# Tuning a minibinder against a Flavonifractor protein

A lone tryptophan stands out in this binding site, set among helical leucines and a methionine, with several arginines and an asparagine-bearing loop completing the surface. The target is a peptidoglycan binding-like domain-containing protein from Flavonifractor, possibly just one domain of it.

Target sequence: MYDWTPIPPGGRSAALQPAQAMFLELSQVLNGPQPGPVDGRHSGTSIQNVLWLQRMLGQAQTGVLDGPLFFRLAHLHRLCRRCGGT

Starting 64-residue minibinder: MKKKKSKESLEELLEIFEIRMKTFKPFLKNGKDDPENLKKLEKAFKKYKKEVIKELKEILEEEE

Every structure and outcome here is a computational prediction, and none comes from a binding experiment.

The binder's first helix sets Phe27 against the target's Trp52, Met56, Leu57 and Leu76, and Ile19 against its Phe71 and His75. The second helix runs from the target's Val29, Leu30 and Asn31 to its Leu79, Arg82 and Cys83. All mutations are in the binder, and each variant is compared with the baseline, the best design so far.

## 1. I16N and N37D

I16N with N37D is predicted to be advantageous, and both enter the baseline. Asp37 keeps the old contacts with target Leu30 and Asn31 and adds a hydrogen bond to the Gly32 backbone, plausibly because a carboxylate suits a loop's exposed amides. Asn16 rests against target His75, which isoleucine only grazes, and binder Glu36 gains a hydrogen bond to target Asn31. Either mutation could be responsible.

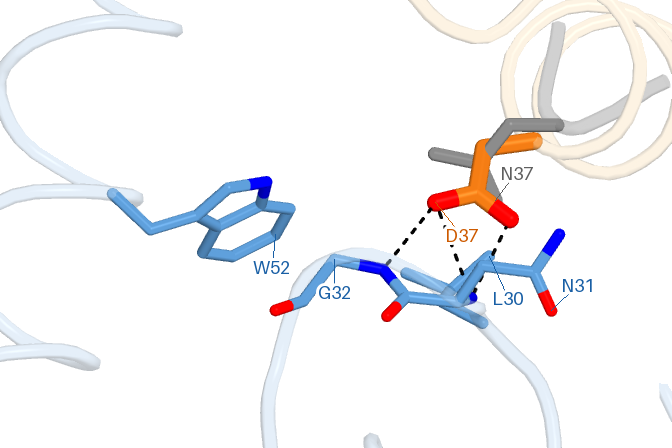
N37D, with the old side chain gray, the new one orange, and target Leu30, Asn31, Gly32 and Trp52 blue. The close-ups each come from a single predicted structure, whose polar contacts are dashed; the text goes by what most predictions agree on, which may be fewer bonds.

## 2. F27Y, E36R and K40E

Together, F27Y, E36R and K40E are predicted to be severely damaging and are dropped. The binder can no longer be placed reliably, so any explanation is tentative. Tyrosine may force a hydroxyl into the hydrophobic patch around target Trp52, while the charge reversals may upset hydrogen bonds to target Asn31 and Val29.

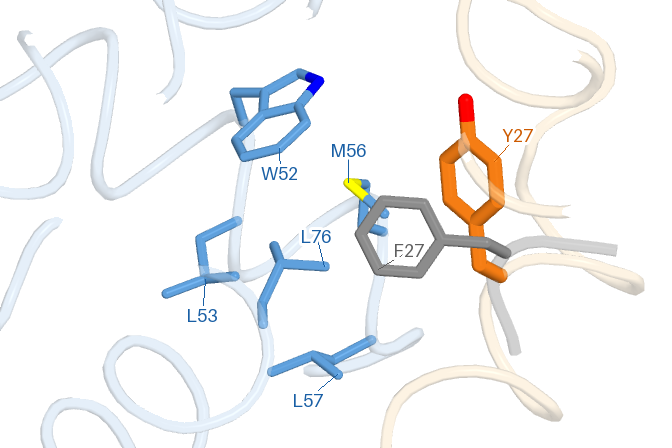
F27Y among target Trp52, Leu53, Met56, Leu57 and Leu76.

## 3. E36L and E55K

The pairing of E36L and E55K is predicted to be damaging, so the baseline stands. Leucine cannot reproduce the glutamate's hydrogen bond to target Asn31, and new contacts elsewhere apparently fail to compensate. Binder position 55 has no lasting target contact in either form, though its charge reversal could act indirectly.

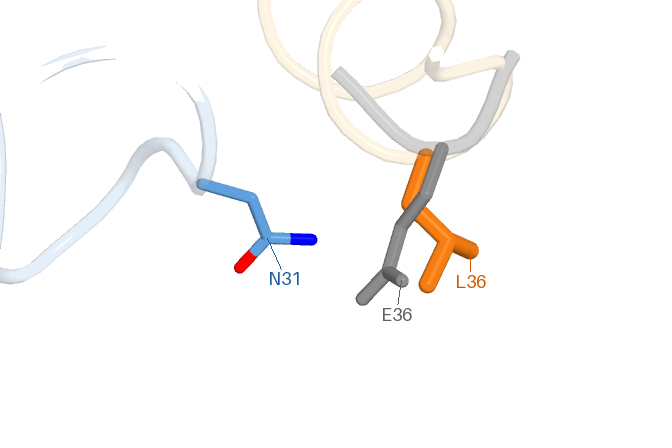
E36L beside target Asn31.

## 4. P26L and K40I

P26L plus K40I is predicted to be advantageous and becomes the baseline. Ile40 trades the lysine's backbone hydrogen bond to target Val29 for nonpolar contact, while staying against target Leu30. Leu26 meets target Leu57 as proline does, but may allow a more regular helix. Nearby, binder Phe27 gains target Leu53, while binder Thr23 leaves target Leu76. The two mutations' contributions cannot be separated.

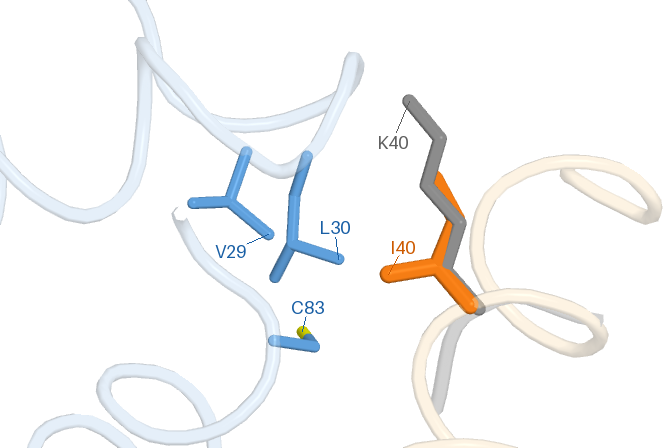
K40I with target Val29, Leu30 and Cys83.

## 5. K22G and A44L

K22G and A44L are predicted to be tolerated, with no real gain, and are not kept. Binder position 22 only brushes target Arg72 either way. Leu44 touches the same target residues as alanine, Leu79 and Cys83, suggesting room for extra bulk but little reward for it.

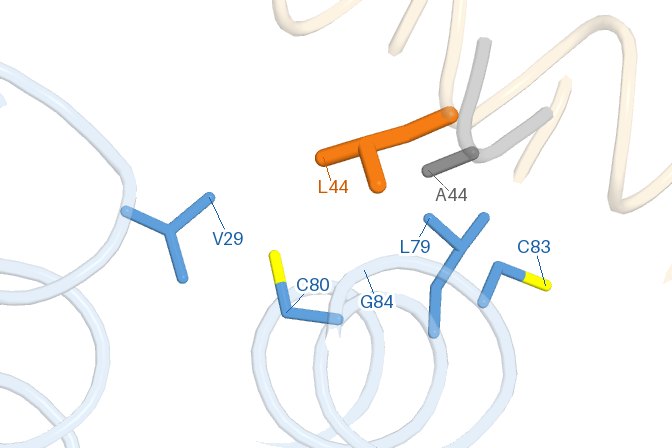
A44L near target Val29, Leu79, Cys80 and Cys83.

## 6. L26G and I40K

Combining L26G with the reversion I40K is predicted to be neutral, leaving the baseline unchanged. Gly26 gives up target Leu57, whereas Lys40 recovers its hydrogen bond to the target's Val29 backbone, and binder Asp33 gains a salt bridge to target Arg55. Losses and gains may cancel. Neither Leu26 nor Ile40 looks indispensable, so the benefit in variant 4 may partly reflect removing proline.

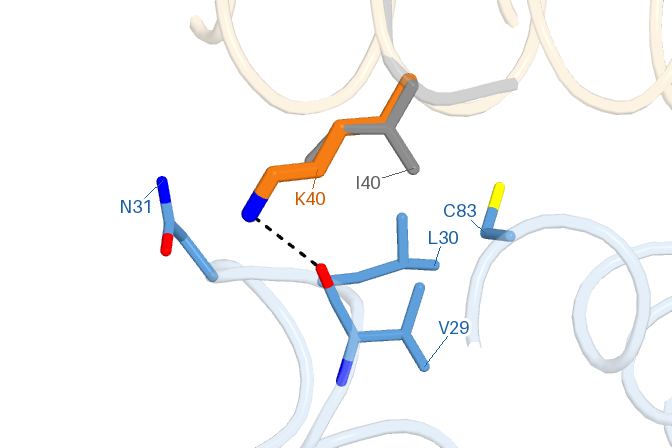
I40K with target Val29, Leu30, Asn31 and Cys83.

## 7. F45L and Y48M

The variant carrying F45L and Y48M is predicted to be tolerated, without displacing the baseline. Both new side chains still lie against target Leu79, although Met48 lacks the tyrosine's contact with target Arg82. This patch seems to accept aliphatic partners about as readily as aromatic ones.

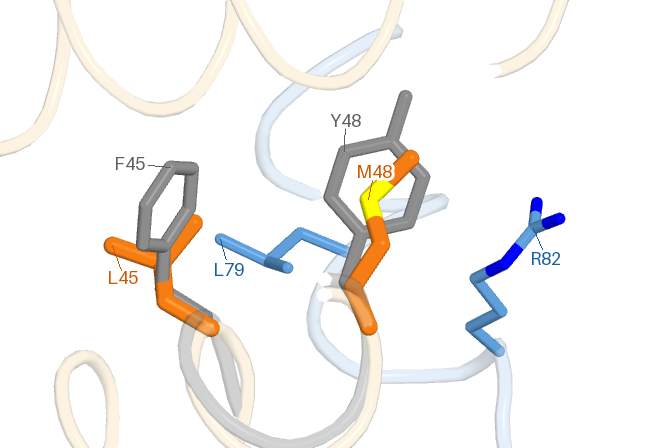
Y48M and F45L beside target Leu79 and Arg82.

## 8. N16G, F27L and A44L

N16G, F27L and A44L are predicted to be strongly damaging as a set and are discarded. Leu27 retains target Met56 and Leu57 but loses Trp52, Leu53 and Leu76, and Gly16 loses target His75. Leu44 adds target Cys80. Since A44L is tolerated in variant 5, suspicion falls on the missing phenyl ring and on a glycine that may loosen the first helix.

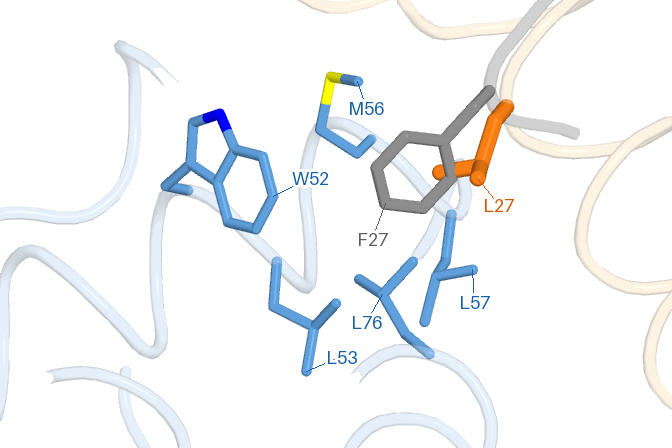
F27L among target Trp52, Leu53, Met56, Leu57 and Leu76.

## 9. N16T, D34F and K47Q

For N16T, D34F and K47Q, the predicted effect is neutral, and the baseline holds. In the binder's loop, Phe34 exchanges a salt bridge with target Arg55 for contact with target Gly32, Trp52 and Met56. That added burial may be offset as Thr16 draws back from target His75 and Gln47 forfeits a hydrogen bond to the target's Arg82 backbone.

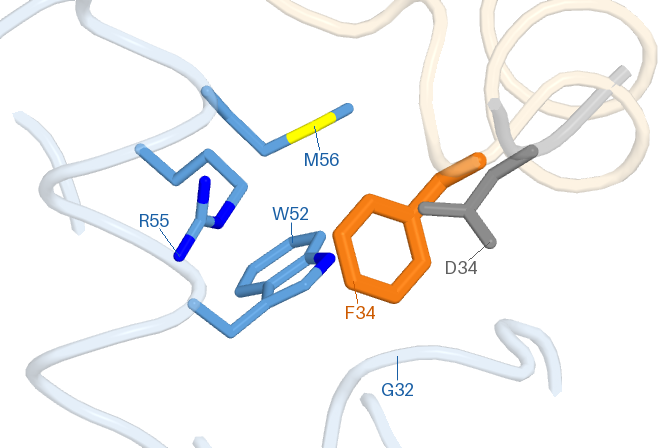
D34F with target Gly32, Trp52, Arg55 and Met56.

## 10. I19L and G31A

I19L with G31A is predicted to be damaging and is set aside. Leu19 keeps target Phe71 but loses His75, so isoleucine's branching may fit the pair better. Ala31, like glycine, only skims target Met56, though its methyl group could restrict the binder's loop.

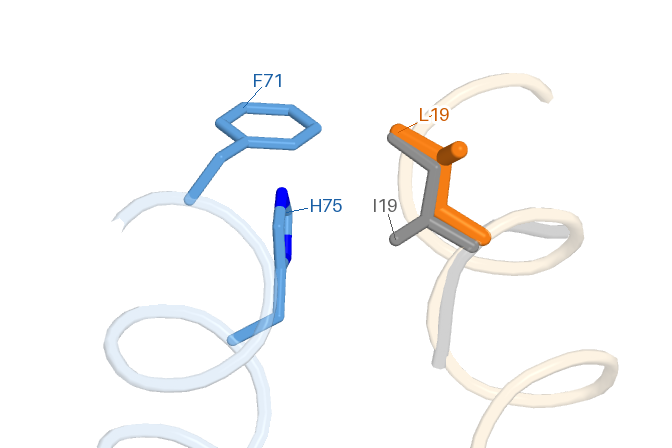
I19L beside target Phe71 and His75.

## 11. I19A, N30W and D37L

Introducing I19A, N30W and D37L is predicted to be severely damaging, and none is retained. No dependable binding geometry emerges, leaving only the old contacts as clues. Alanine is probably too short to span target Phe71 and His75, and tryptophan may crowd the spot where binder Asn30 bonds to the target's Met56 backbone. Leucine's side chain cannot hydrogen-bond to the target loop.

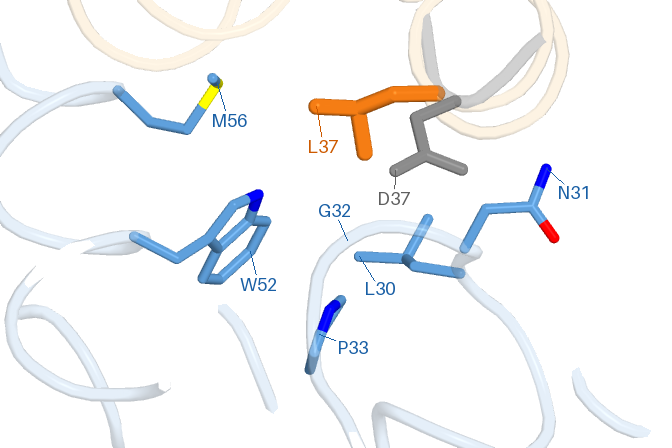
D37L, laid onto the baseline's pose, near target Leu30, Asn31, Gly32 and Pro33.

## 12. K5Y and N30I

K5Y and N30I are predicted to be highly damaging, so the baseline stays. The variant's position on the target is uncertain. Because binder Lys5 has no stable target contact to lose, N30I is the likelier cause: it removes the amide suited to bonding with the target's Met56 backbone. An indirect effect of K5Y remains possible.

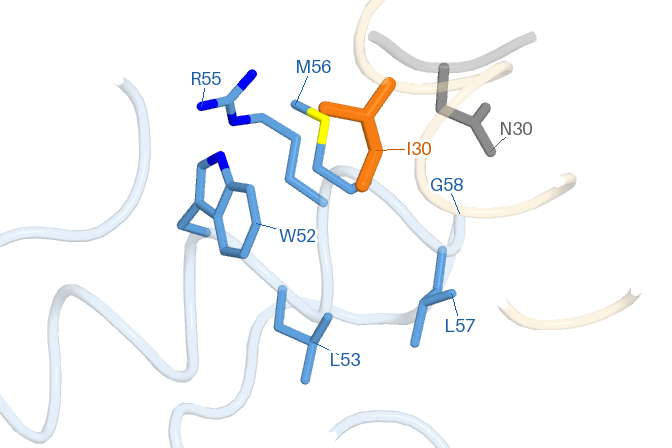
N30I, overlaid on the baseline's pose, near target Trp52, Met56, Leu57 and Gly58.

## 13. L26R and F27H

L26R alongside F27H is predicted to be severely damaging and is rejected. The modelled complex is too uncertain to read new contacts from. Both mutations bring polarity to the hydrophobic surface around target Leu57, and histidine probably substitutes poorly for the larger, nonpolar phenyl ring.

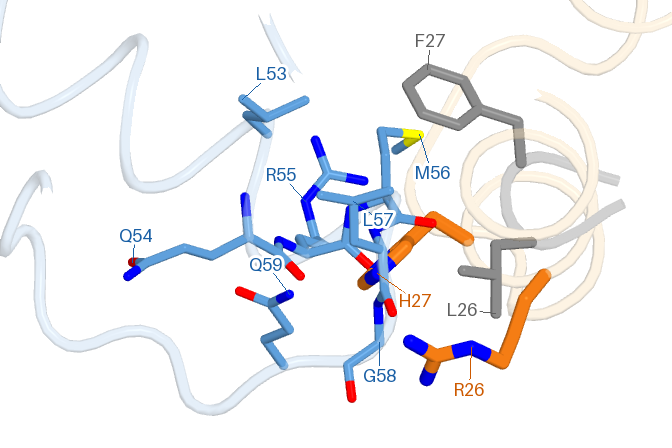
F27H and L26R, superimposed on the baseline's pose, near target Leu53, Arg55, Met56 and Leu57.

## 14. E36N and I40V

E36N and I40V are predicted to be tolerated but bring no advance, and are not adopted. Binder Glu36 only grazes target Asn31 in this baseline, as does its replacement. The shorter Val40 loses target Val29 but keeps Leu30, which appears to suffice.

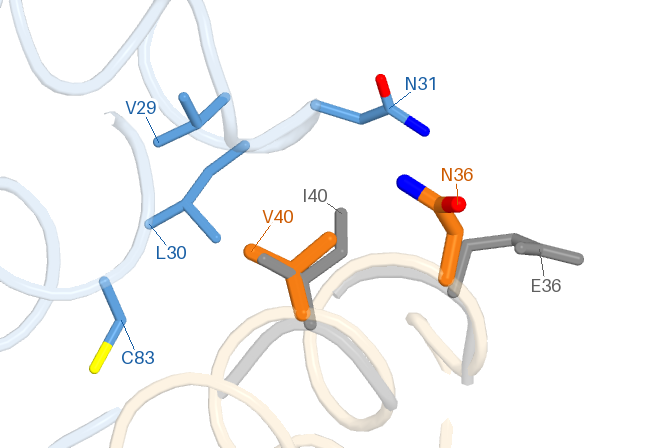
I40V and E36N with target Val29, Leu30, Asn31 and Cys83.

## 15. I19Y, F45Y and Y48E

As a group, I19Y, F45Y and Y48E are predicted to be damaging, and the baseline remains. Tyr19 keeps target Phe71 and His75 and adds a hydrogen bond to Arg72. However, Tyr45 nearly loses target Leu79, and Glu48 puts a charge against that same leucine. Polarity at this nonpolar patch may outweigh the new bond.

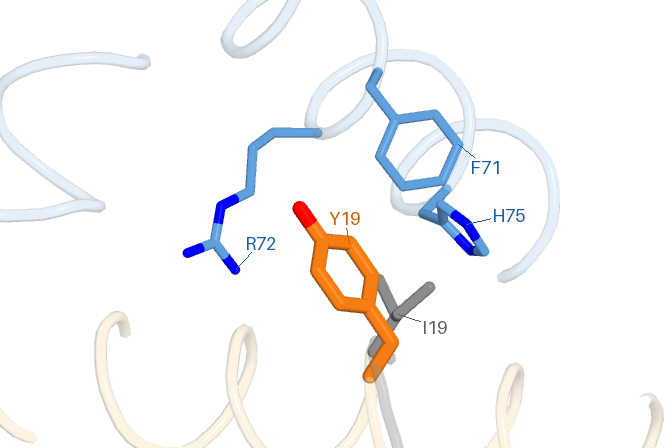
I19Y with target Phe71, Arg72 and His75.

## 16. T23I, D34M and L41V

T23I, D34M and L41V are predicted to be advantageous, and all join the baseline. Ile23 replaces a hydrogen bond to target Arg72 with packing against that residue and target Leu57. Met34 settles on target Asn31 and Gly32, while binder Asp33 takes over the salt bridge to target Arg55. Binder Asp37 also gains a hydrogen bond to target Asn31, although Val41 retreats from target Leu30. Extra packing with the salt bridge preserved may explain the joint gain.

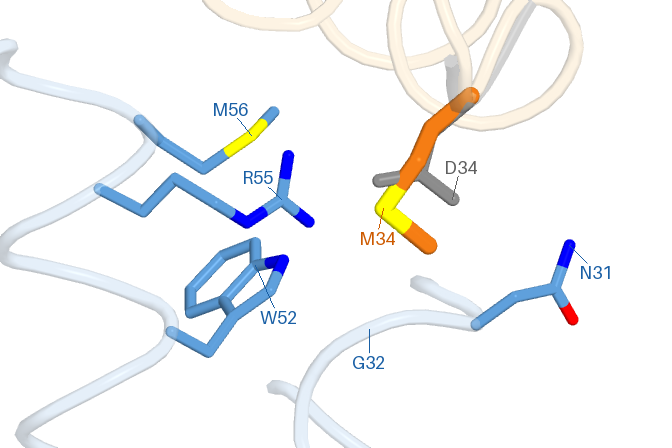
D34M near target Asn31, Gly32, Trp52, Arg55 and Met56.

## 17. D37W and I40W

The double mutation D37W and I40W is predicted to be strongly damaging and is not carried forward. No trustworthy arrangement of the complex results. Two indoles a helical turn apart probably overcrowd the surface at target Leu30, and the aspartate's hydrogen bonds to that loop would be lost.

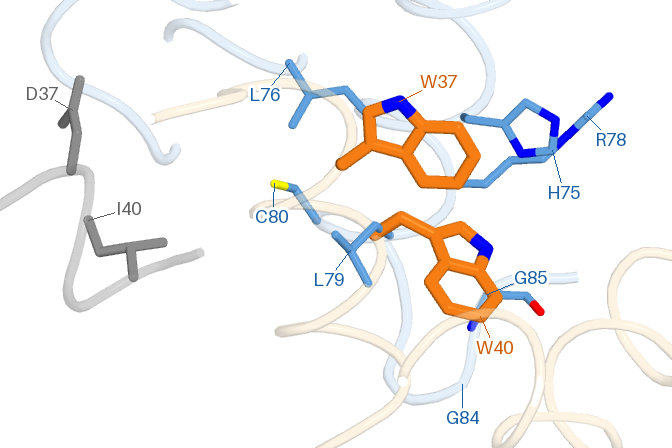
D37W and I40W, laid onto the baseline's pose, with target His75, Leu76, Arg78, Leu79 and Cys80.

## The resulting design

Variant 16 is the best overall and is predicted to be a large improvement on the start. It carries I16N, T23I, P26L, D34M, N37D, K40I and L41V, and its interface is modelled with confidence.

Final sequence: MKKKKSKESLEELLENFEIRMKIFKLFLKNGKDMPEDLKIVEKAFKKYKKEVIKELKEILEEEE

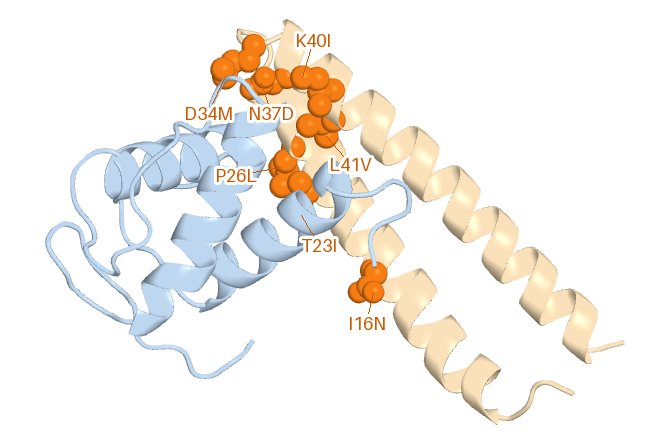
The whole final complex, with the target pale blue, the binder pale orange and side chains that differ from the start as orange spheres.

## What this target wants from a binder

The predictions favor a hydrophobic center built on binder Phe27, which reaches target Trp52, Leu53, Met56, Leu57 and Leu76. Binder Ile23 and Leu26 support it at target Leu57, and binder Ile19 spans target Phe71 and His75. Binder positions 45 and 48 suit largely nonpolar side chains, aromatic or aliphatic, over target Leu79.

Around that center, they favor compact polar residues that bond to the target's backbone: binder Asn30 to Met56, and binder Asp37 to Asn31 and Gly32. The binder's loop accommodates a hydrophobic residue at 34, with an aspartate at 33 facing target Arg55. Binder position 40 accepts isoleucine, valine or lysine.

The predictions argue most strongly against replacing binder Phe27 or placing bulky hydrophobic residues at 30 and 37, and more mildly against adding polarity over target Leu79. Because every variant combines mutations, these preferences for single positions remain inferences.